Substitutions in a nanobody modelled against an endoribonuclease

The target is an endoribonuclease, an enzyme that cuts within RNA chains, and the binder is a nanobody, a single antibody domain with three recognition loops (CDR1 to CDR3) on a framework. None of these binders has been made or tested, so all structures and effects on binding are predictions.

Target sequence: MSLMSNRNNISSGSEWEAKIGYSRAVRMGQLVSVSGTTASGPDGPVGGNDLGEQTREALRRIEAALTEAGASATDVIRTRMYLTDMSRWEEAGIAHGEVFGEIRPATTILEVSALIAPALLIEIEADAVIGD

Starting nanobody: QVQLQESGGGLVQAGGSLRLSCAASGYPLENLVTGWYRQAPGKEREFVAAIISERLILYADSVKGRFTISRDNAKNTVYLQMNSLKPEDTAVYYCAADDYEDPDYDYWGQGTQVTVSS

Co-folded model of the target and the binder:
């Protein structure tokens, strides 16, 4: 008996996944966990200094990872949003609501002292349970 | 767009030292993963060292203790200090920069030759 049955590790293709031991998302049975996701990009974060736009891009990437795992936003039961500036929480909240306004996952919003790069304003993780 | 230019390569005797520099323009390297790769003739390009973030530095096992990567954010430059050089370190050394979620390495320099003689 193996806890690894029905496990699918979904890769972003990043070389760092193997180097530090993480996946873009993991599906195990009906459960999907999407790793912390930012708007990082080759010319700076998508959206620049606009927290709402960084949030929208991070959520788009989360939705893509969910789709690859056989899930969708409607399956999401939990989101966590990590901000570097809590005073701007409403910008992130509005963007989150555009995706999740009807779905209404259990949600946490926190201020953190830093994300992995200074230009990143938000990181988001999500958990989903595929129904049936 | 990030543009990367390596310098500091050359010919050195085994046991010697070289310092490679990689000057960047177009975007601050502090917001990217930055690092060094090398490729010997007839071999695949291999990882040497990277600064993932200010607090996360990773080295290939073959260079640990001999090479030190560092970055000067004010000069937008990443360095590779190479000590105790061996003939096996002979390669073209490439500077690279990447974002944290893009599957492709986004920017590469043109390379600088390091040749270590016996």

The site on the target includes the helical residues Glu15, Trp16, Lys19, Ile20 and Arg61, the strand residue Arg24, and loops around Ser12 to Ser14, Thr38 to Pro45 and Ile116 to Ala119. Numbering runs sequentially along each chain and follows no antibody scheme. Each variant is built on the running best, initially the starting nanobody, and compared with it.

1. Tyr27Gly removes a CDR1 ring that rests against the target's Asp43 and Gly44. With this substitution, predicted binding goes down. The variant cannot be placed reliably on the target, so its contacts are unknown. Glycine offers no packing surface and loosens the backbone, and either effect could be responsible.

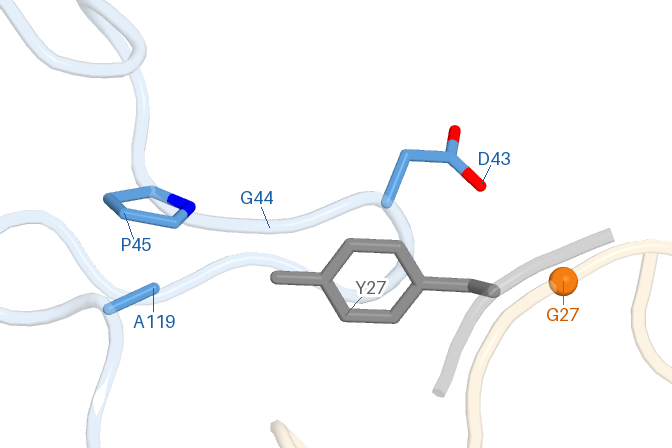
Tyr27Gly is shown near target Asp43 and Gly44, with the old side chain in gray, the new residue in orange and the target's residues in blue. Here and below, any dashes link polar atoms that lie close in one sampled model; the text goes by what most predictions agree on, which may be fewer bonds.

2. Val33Leu in CDR1 is paired with Ser53Gly in CDR2. The valine packs against the target's Trp16 and the serine against its Ile116. For this pair, modelled binding holds, and the running best is unchanged. Leu33 still meets Trp16, Gly53 only grazes Ile116, and the binder's Tyr100 loses contact with target Ala117. Both changes may be tolerable, although a gain from one could hide a loss from the other.

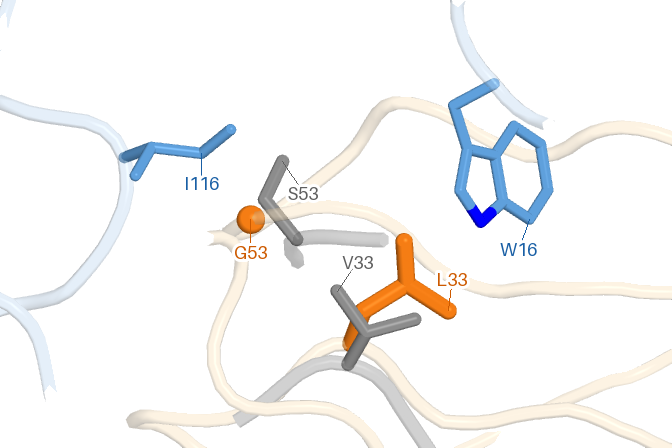
Val33Leu and Ser53Gly are shown with target Trp16 and Ile116.

3. Ser53Ile replaces the same small residue beside target Ile116 with a branched hydrocarbon. It renders the binder less potent in the prediction, and no dependable binding geometry emerges. Since the variant with glycine here holds its ground, the position may have little room for bulk, even next to a hydrophobic partner.

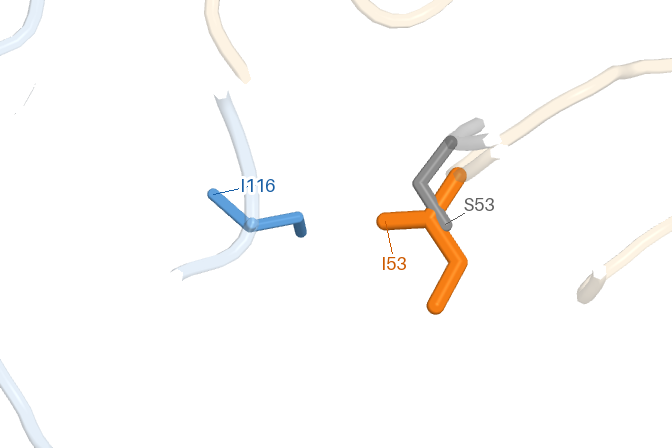
Ser53Ile is shown beside target Ile116.

4. Ile52Leu moves the branch point of a CDR2 side chain that touches both Trp16 and Ile116 of the target. The computed effect is favorable, and the variant becomes the running best. Leu52 keeps Trp16 and gives up Ile116, while the binder's Tyr105 also comes to lie against Trp16. As the two residues are isomers, the gain probably reflects shape, with leucine allowing a better fit around the tryptophan.

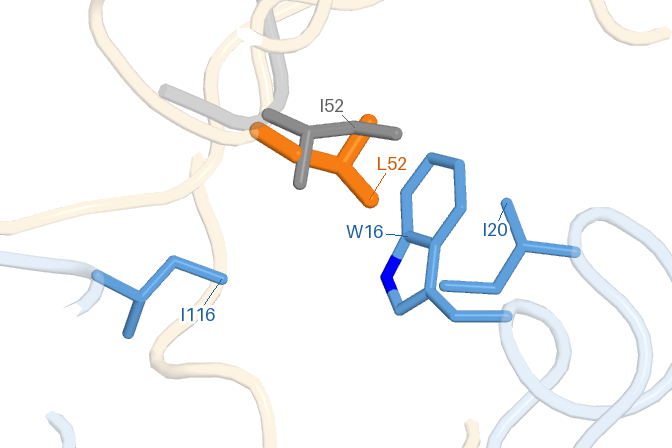
Ile52Leu is shown with target Trp16, Ile20 and Ile116.

5. Glu101Asp shortens a CDR3 side chain that forms a salt bridge with the target's Arg61. When this change is made, expected binding stays put, and Glu101 is retained. Aspartate preserves the bridge and adds a hydrogen bond to target Ser40. Either length of acid appears able to serve this polar part of the site.

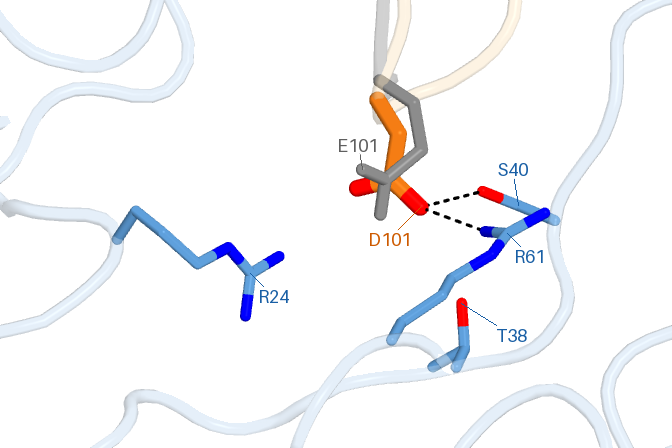
Glu101Asp is shown among target Arg24, Thr38, Ser40 and Arg61.

6. Tyr105His puts a smaller, nitrogen-containing ring in place of the CDR3 tyrosine lying against target Trp16. Predicted binding improves, and His105 joins Leu52 in the running best. Histidine maintains the packing and forms a hydrogen bond with target Glu15. Elsewhere, the binder's Leu52 reaches target Ile20 and its Tyr100 gains a backbone hydrogen bond with target Ser14, although its Asp98 comes close to the like charge of Glu15. A compact polar ring plausibly suits a spot where an acid adjoins an aromatic residue.

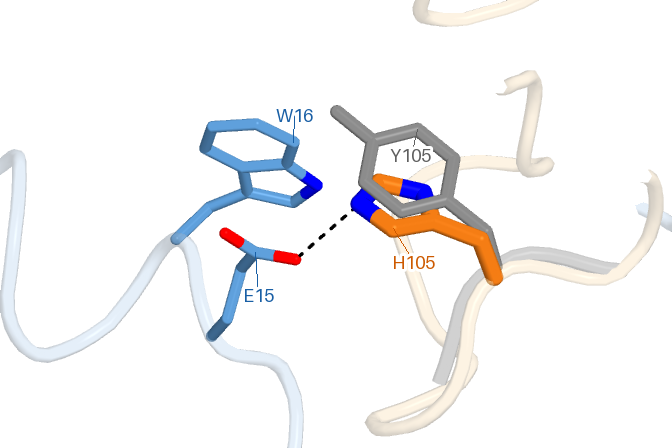
Tyr105His is shown with target Glu15 and Trp16.

7. His105Phe exchanges that ring, with its contacts to target Glu15 and Trp16, for a purely hydrocarbon one. This leaves the binder less potent in the model. Phenylalanine packs against Trp16 but cannot hydrogen bond to Glu15, and the three neighboring contacts that arrived with histidine disappear. Because all three rings reach Trp16, histidine's advantage probably lies in its size and the placement of its polar atoms.

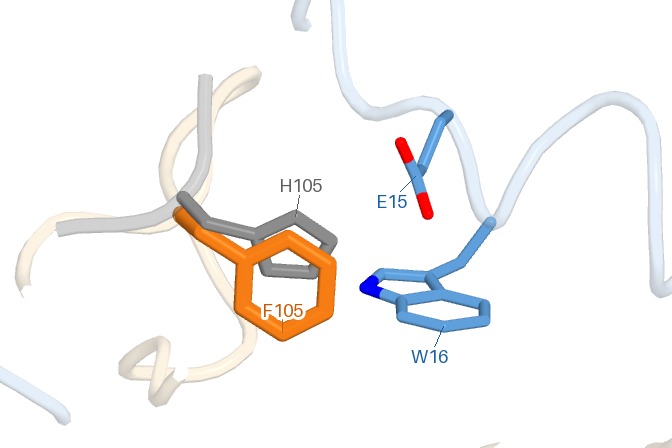
His105Phe is shown with target Glu15 and Trp16.

8. Tyr100Thr and Asp106Thr alter CDR3 together. Tyr100 packs against the target's Ile116 and Ala117 and makes the backbone hydrogen bond with Ser14, while Asp106 touches target Pro42. The predicted effect is strongly unfavorable, and the model finds no credible arrangement of the complex. Losing a broad ring from a hydrophobic patch is a reasonable explanation, but the two substitutions cannot be separated.

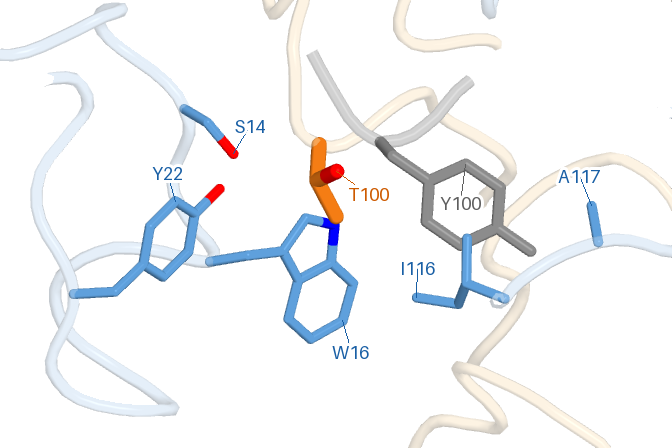
Tyr100Thr is shown with target Ser14, Trp16, Tyr22, Ile116 and Ala117.

9. Ala50Leu enlarges a CDR2 residue in contact with target Trp16, and Asp106Ile replaces the acid beside target Pro42. With both in place, computed binding falls sharply. The binder's position is again too uncertain to yield contacts. Leucine may crowd the tryptophan, though a β-branched residue at 106, a feature shared with the preceding variant, could also be at fault.

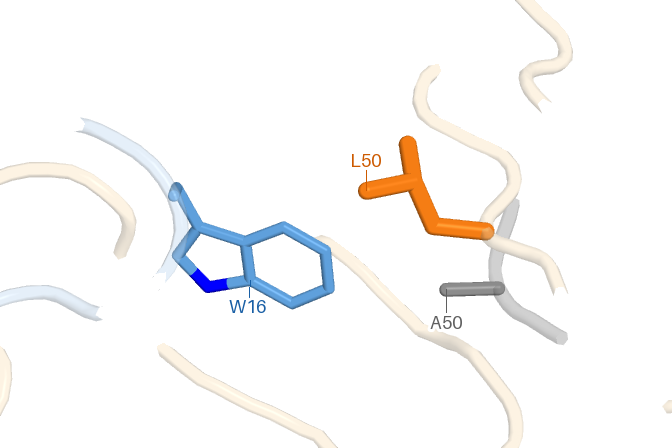
Ala50Leu is shown beside target Trp16.

10. Leu56Ile changes a CDR2 residue that just brushes target Ile20, and Tyr107Arg replaces a CDR3 tyrosine hydrogen bonded to target Asp43. Here predicted binding is about the same, and neither substitution is kept. Neither new side chain has a lasting contact with the target, while the binder's Gln1 recovers a backbone hydrogen bond with Asp43 seen in the starting design. The tyrosine's bond thus seems dispensable, perhaps because Gln1 compensates.

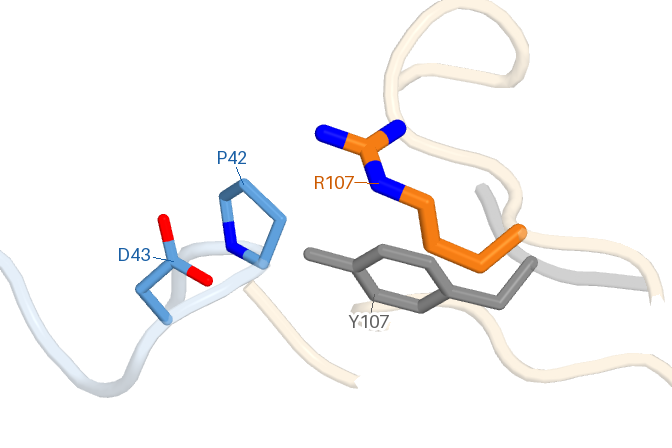
Tyr107Arg is shown near target Pro42 and Asp43.

11. Leu52Ile is combined with Leu56Ile, where Leu52 packs against target Trp16 and Ile20 and Leu56 lightly touches Ile20. The pair is predicted to weaken binding. Ile52 trades Ile20 for target Ile116 while keeping Trp16, and Ile56 makes only glancing contact with Ile116. Position 52 is the likelier cause, since leucine there outperforms isoleucine in variant 4 and Leu56Ile brings no evident penalty in variant 10.

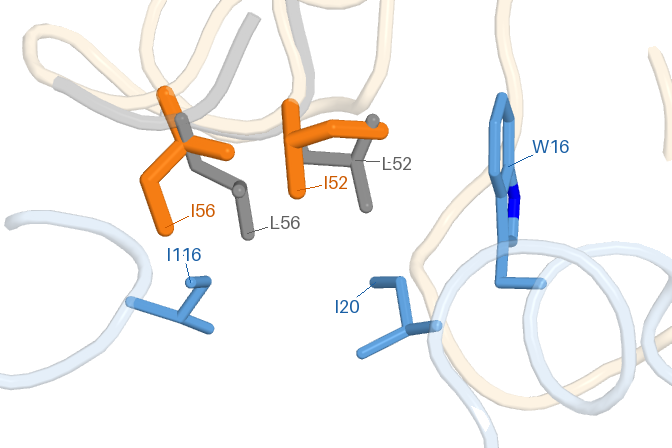
Leu52Ile and Leu56Ile are shown with target Trp16, Ile20 and Ile116.

12. Glu30Trp places a large aromatic group where a CDR1 glutamate rests on the target's Pro118. The modelled effect is unfavorable. Trp30 also rests on Pro118, and the contacts do not account for the decline.

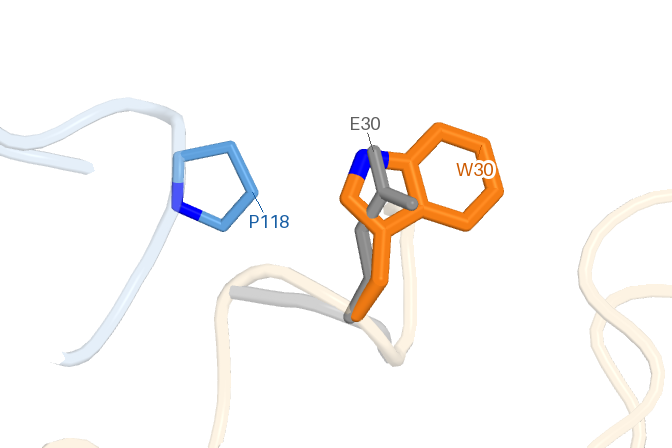
Glu30Trp is shown beside target Pro118.

13. Leu52Glu introduces a charge at the residue packed against target Trp16 and Ile20. If this substitution is made, predicted binding drops steeply, and no trustworthy complex is obtained. Burying a carboxylate between nonpolar side chains would strip it of water without supplying a partner, which probably explains why both leucine and isoleucine fare better.

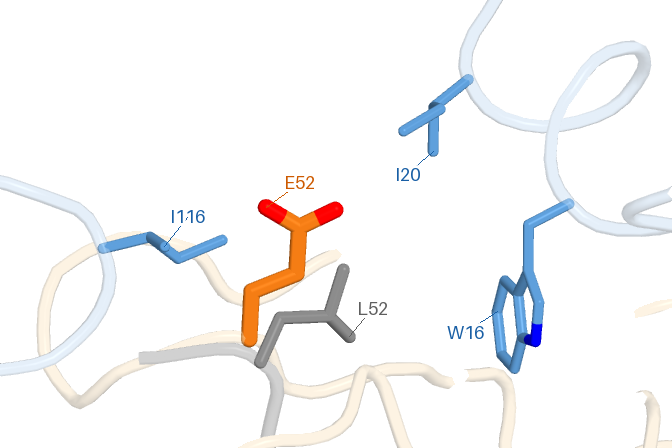
Leu52Glu is shown with target Trp16, Ile20 and Ile116.

14. Pro103Ile replaces a CDR3 proline that lies against target Gly13. Computed binding holds, and the proline stays. Ile103 contacts target Trp16 instead, and the binder's Asp99 and Tyr100 engage target Ser40. Meanwhile its Leu52 leaves target Ile20, its Ser53 leaves Ile116, and its Asp98 is no longer close to Glu15. The interface appears to rearrange, with gains and losses roughly cancelling.

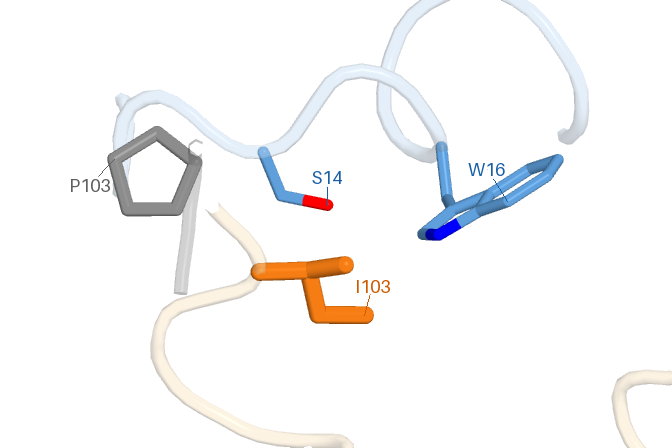
Pro103Ile is shown with target Ser14 and Trp16, with the old binder superimposed on the new pose.

15. Asp106Lys and Tyr107Lys put two positive charges in CDR3, replacing residues that respectively touch target Pro42 and hydrogen bond to target Asp43. They render the binder more potent in the prediction, and both enter the running best. Lys106 forms a salt bridge with target Glu15, whereas Lys107 has no persistent partner. The binder's Gln1 regains its backbone bond with Asp43 and its Asp98 packs against target Trp16, while its Ser53 loses target Ile116. Exchanging an acid for a base near Glu15 is the most evident explanation, although neither lysine is examined alone.

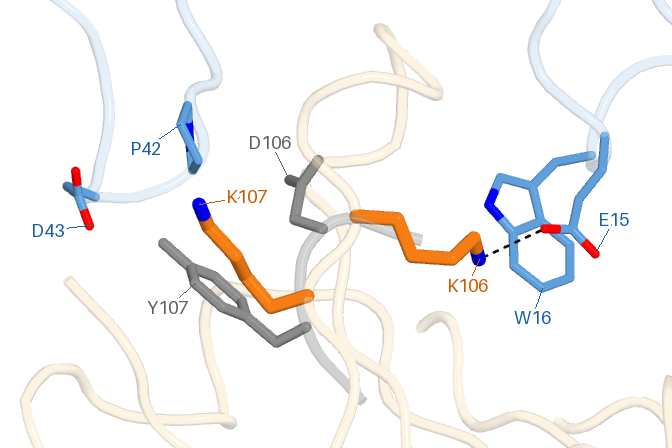
Asp106Lys and Tyr107Lys are shown with target Glu15, Trp16, Pro42 and Asp43.

16. Val33Trp greatly enlarges the CDR1 residue that meets target Trp16. The expected effect on binding is highly unfavorable. The two tryptophans do touch, but the binder's Leu52 loses both Trp16 and Ile20, and its Leu58 loses target Lys19. The new ring probably wedges CDR2 away from the helix, exceeding a space that accepts valine and apparently leucine.

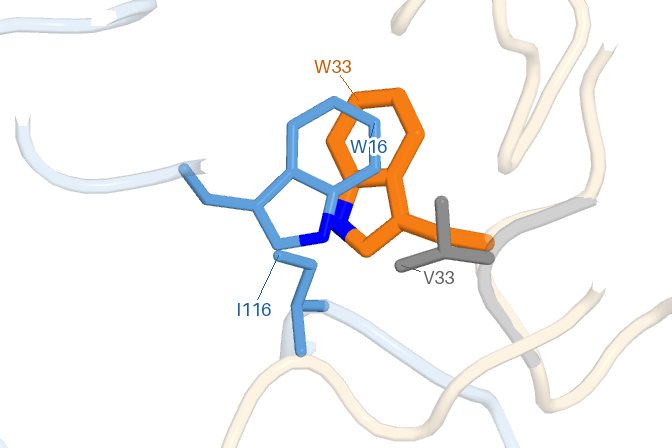
Val33Trp is shown with target Trp16 and Ile116.

17. Leu58Pro accompanies Tyr100Ala. Leu58 in CDR2 packs against target Trp16 and Lys19, and Tyr100 covers target Ile116 and Ala117 while making its backbone bond with Ser14. With these substitutions, modelled binding goes down a long way. Pro58 makes no consistent contact, and Ala100 only skims target Ser14, Trp16 and Tyr22. The binder's Leu56 gains target Ile20 and its Glu101 pairs with target Arg61, evidently too little to compensate. Two packing groups vanish at once, and proline may also distort the backbone, so the loss cannot be assigned to one position.

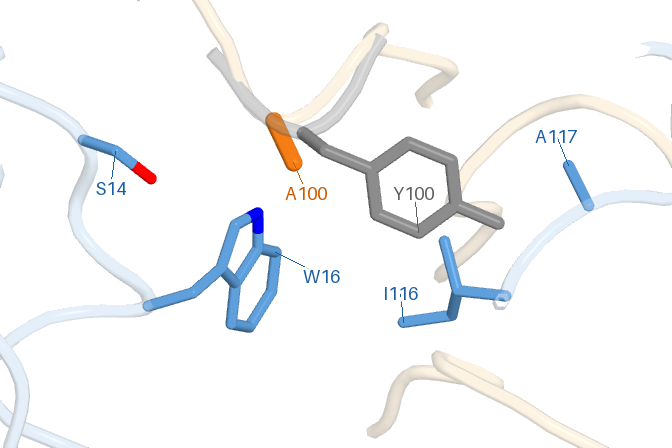
Tyr100Ala is shown with target Ser14, Trp16, Ile116 and Ala117.

The best design overall is variant 15, which carries Ile52Leu, Tyr105His, Asp106Lys and Tyr107Lys. It is predicted to bind far better than the starting nanobody, and its interface is modelled with confidence.

Final nanobody: QVQLQESGGGLVQAGGSLRLSCAASGYPLENLVTGWYRQAPGKEREFVAAILSERLILYADSVKGRFTISRDNAKNTVYLQMNSLKPEDTAVYYCAADDYEDPDHKKWGQGTQVTVSS

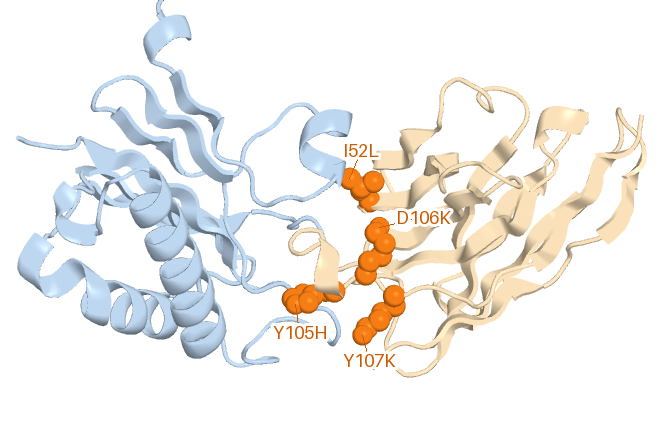
The final complex is shown with the target in pale blue, the binder in pale orange and the side chains that differ from the start as orange spheres.

The predictions favor a close, largely hydrophobic fit around the target's Trp16, supplied by the binder's Val33, Phe47, Ala50, Leu52 and Leu58. Leucine is the preferred residue of those tried at 52, where it also reaches target Ile20. At the edges of the site, the models support keeping the binder's Tyr27 against target Asp43 and Gly44, and probably its Tyr100 against Ile116 and Ala117, although Tyr100 is only ever changed alongside another residue.

Near the target's Glu15, the predictions favor polar and positive partners, with the binder's Tyr37 providing a hydrogen bond and Lys106 a salt bridge. Histidine is the best ring tried at 105, though in the final model it lies against target Pro42, so its earlier bond to Glu15 may not be essential. Either acid serves at binder position 101, and the final Glu101 pairs with target Arg24, while position 107 appears permissive. The computed results argue against tryptophan at binder positions 30 and 33, added bulk at 53 and possibly 50, glycine at 27, and a negative charge at 52.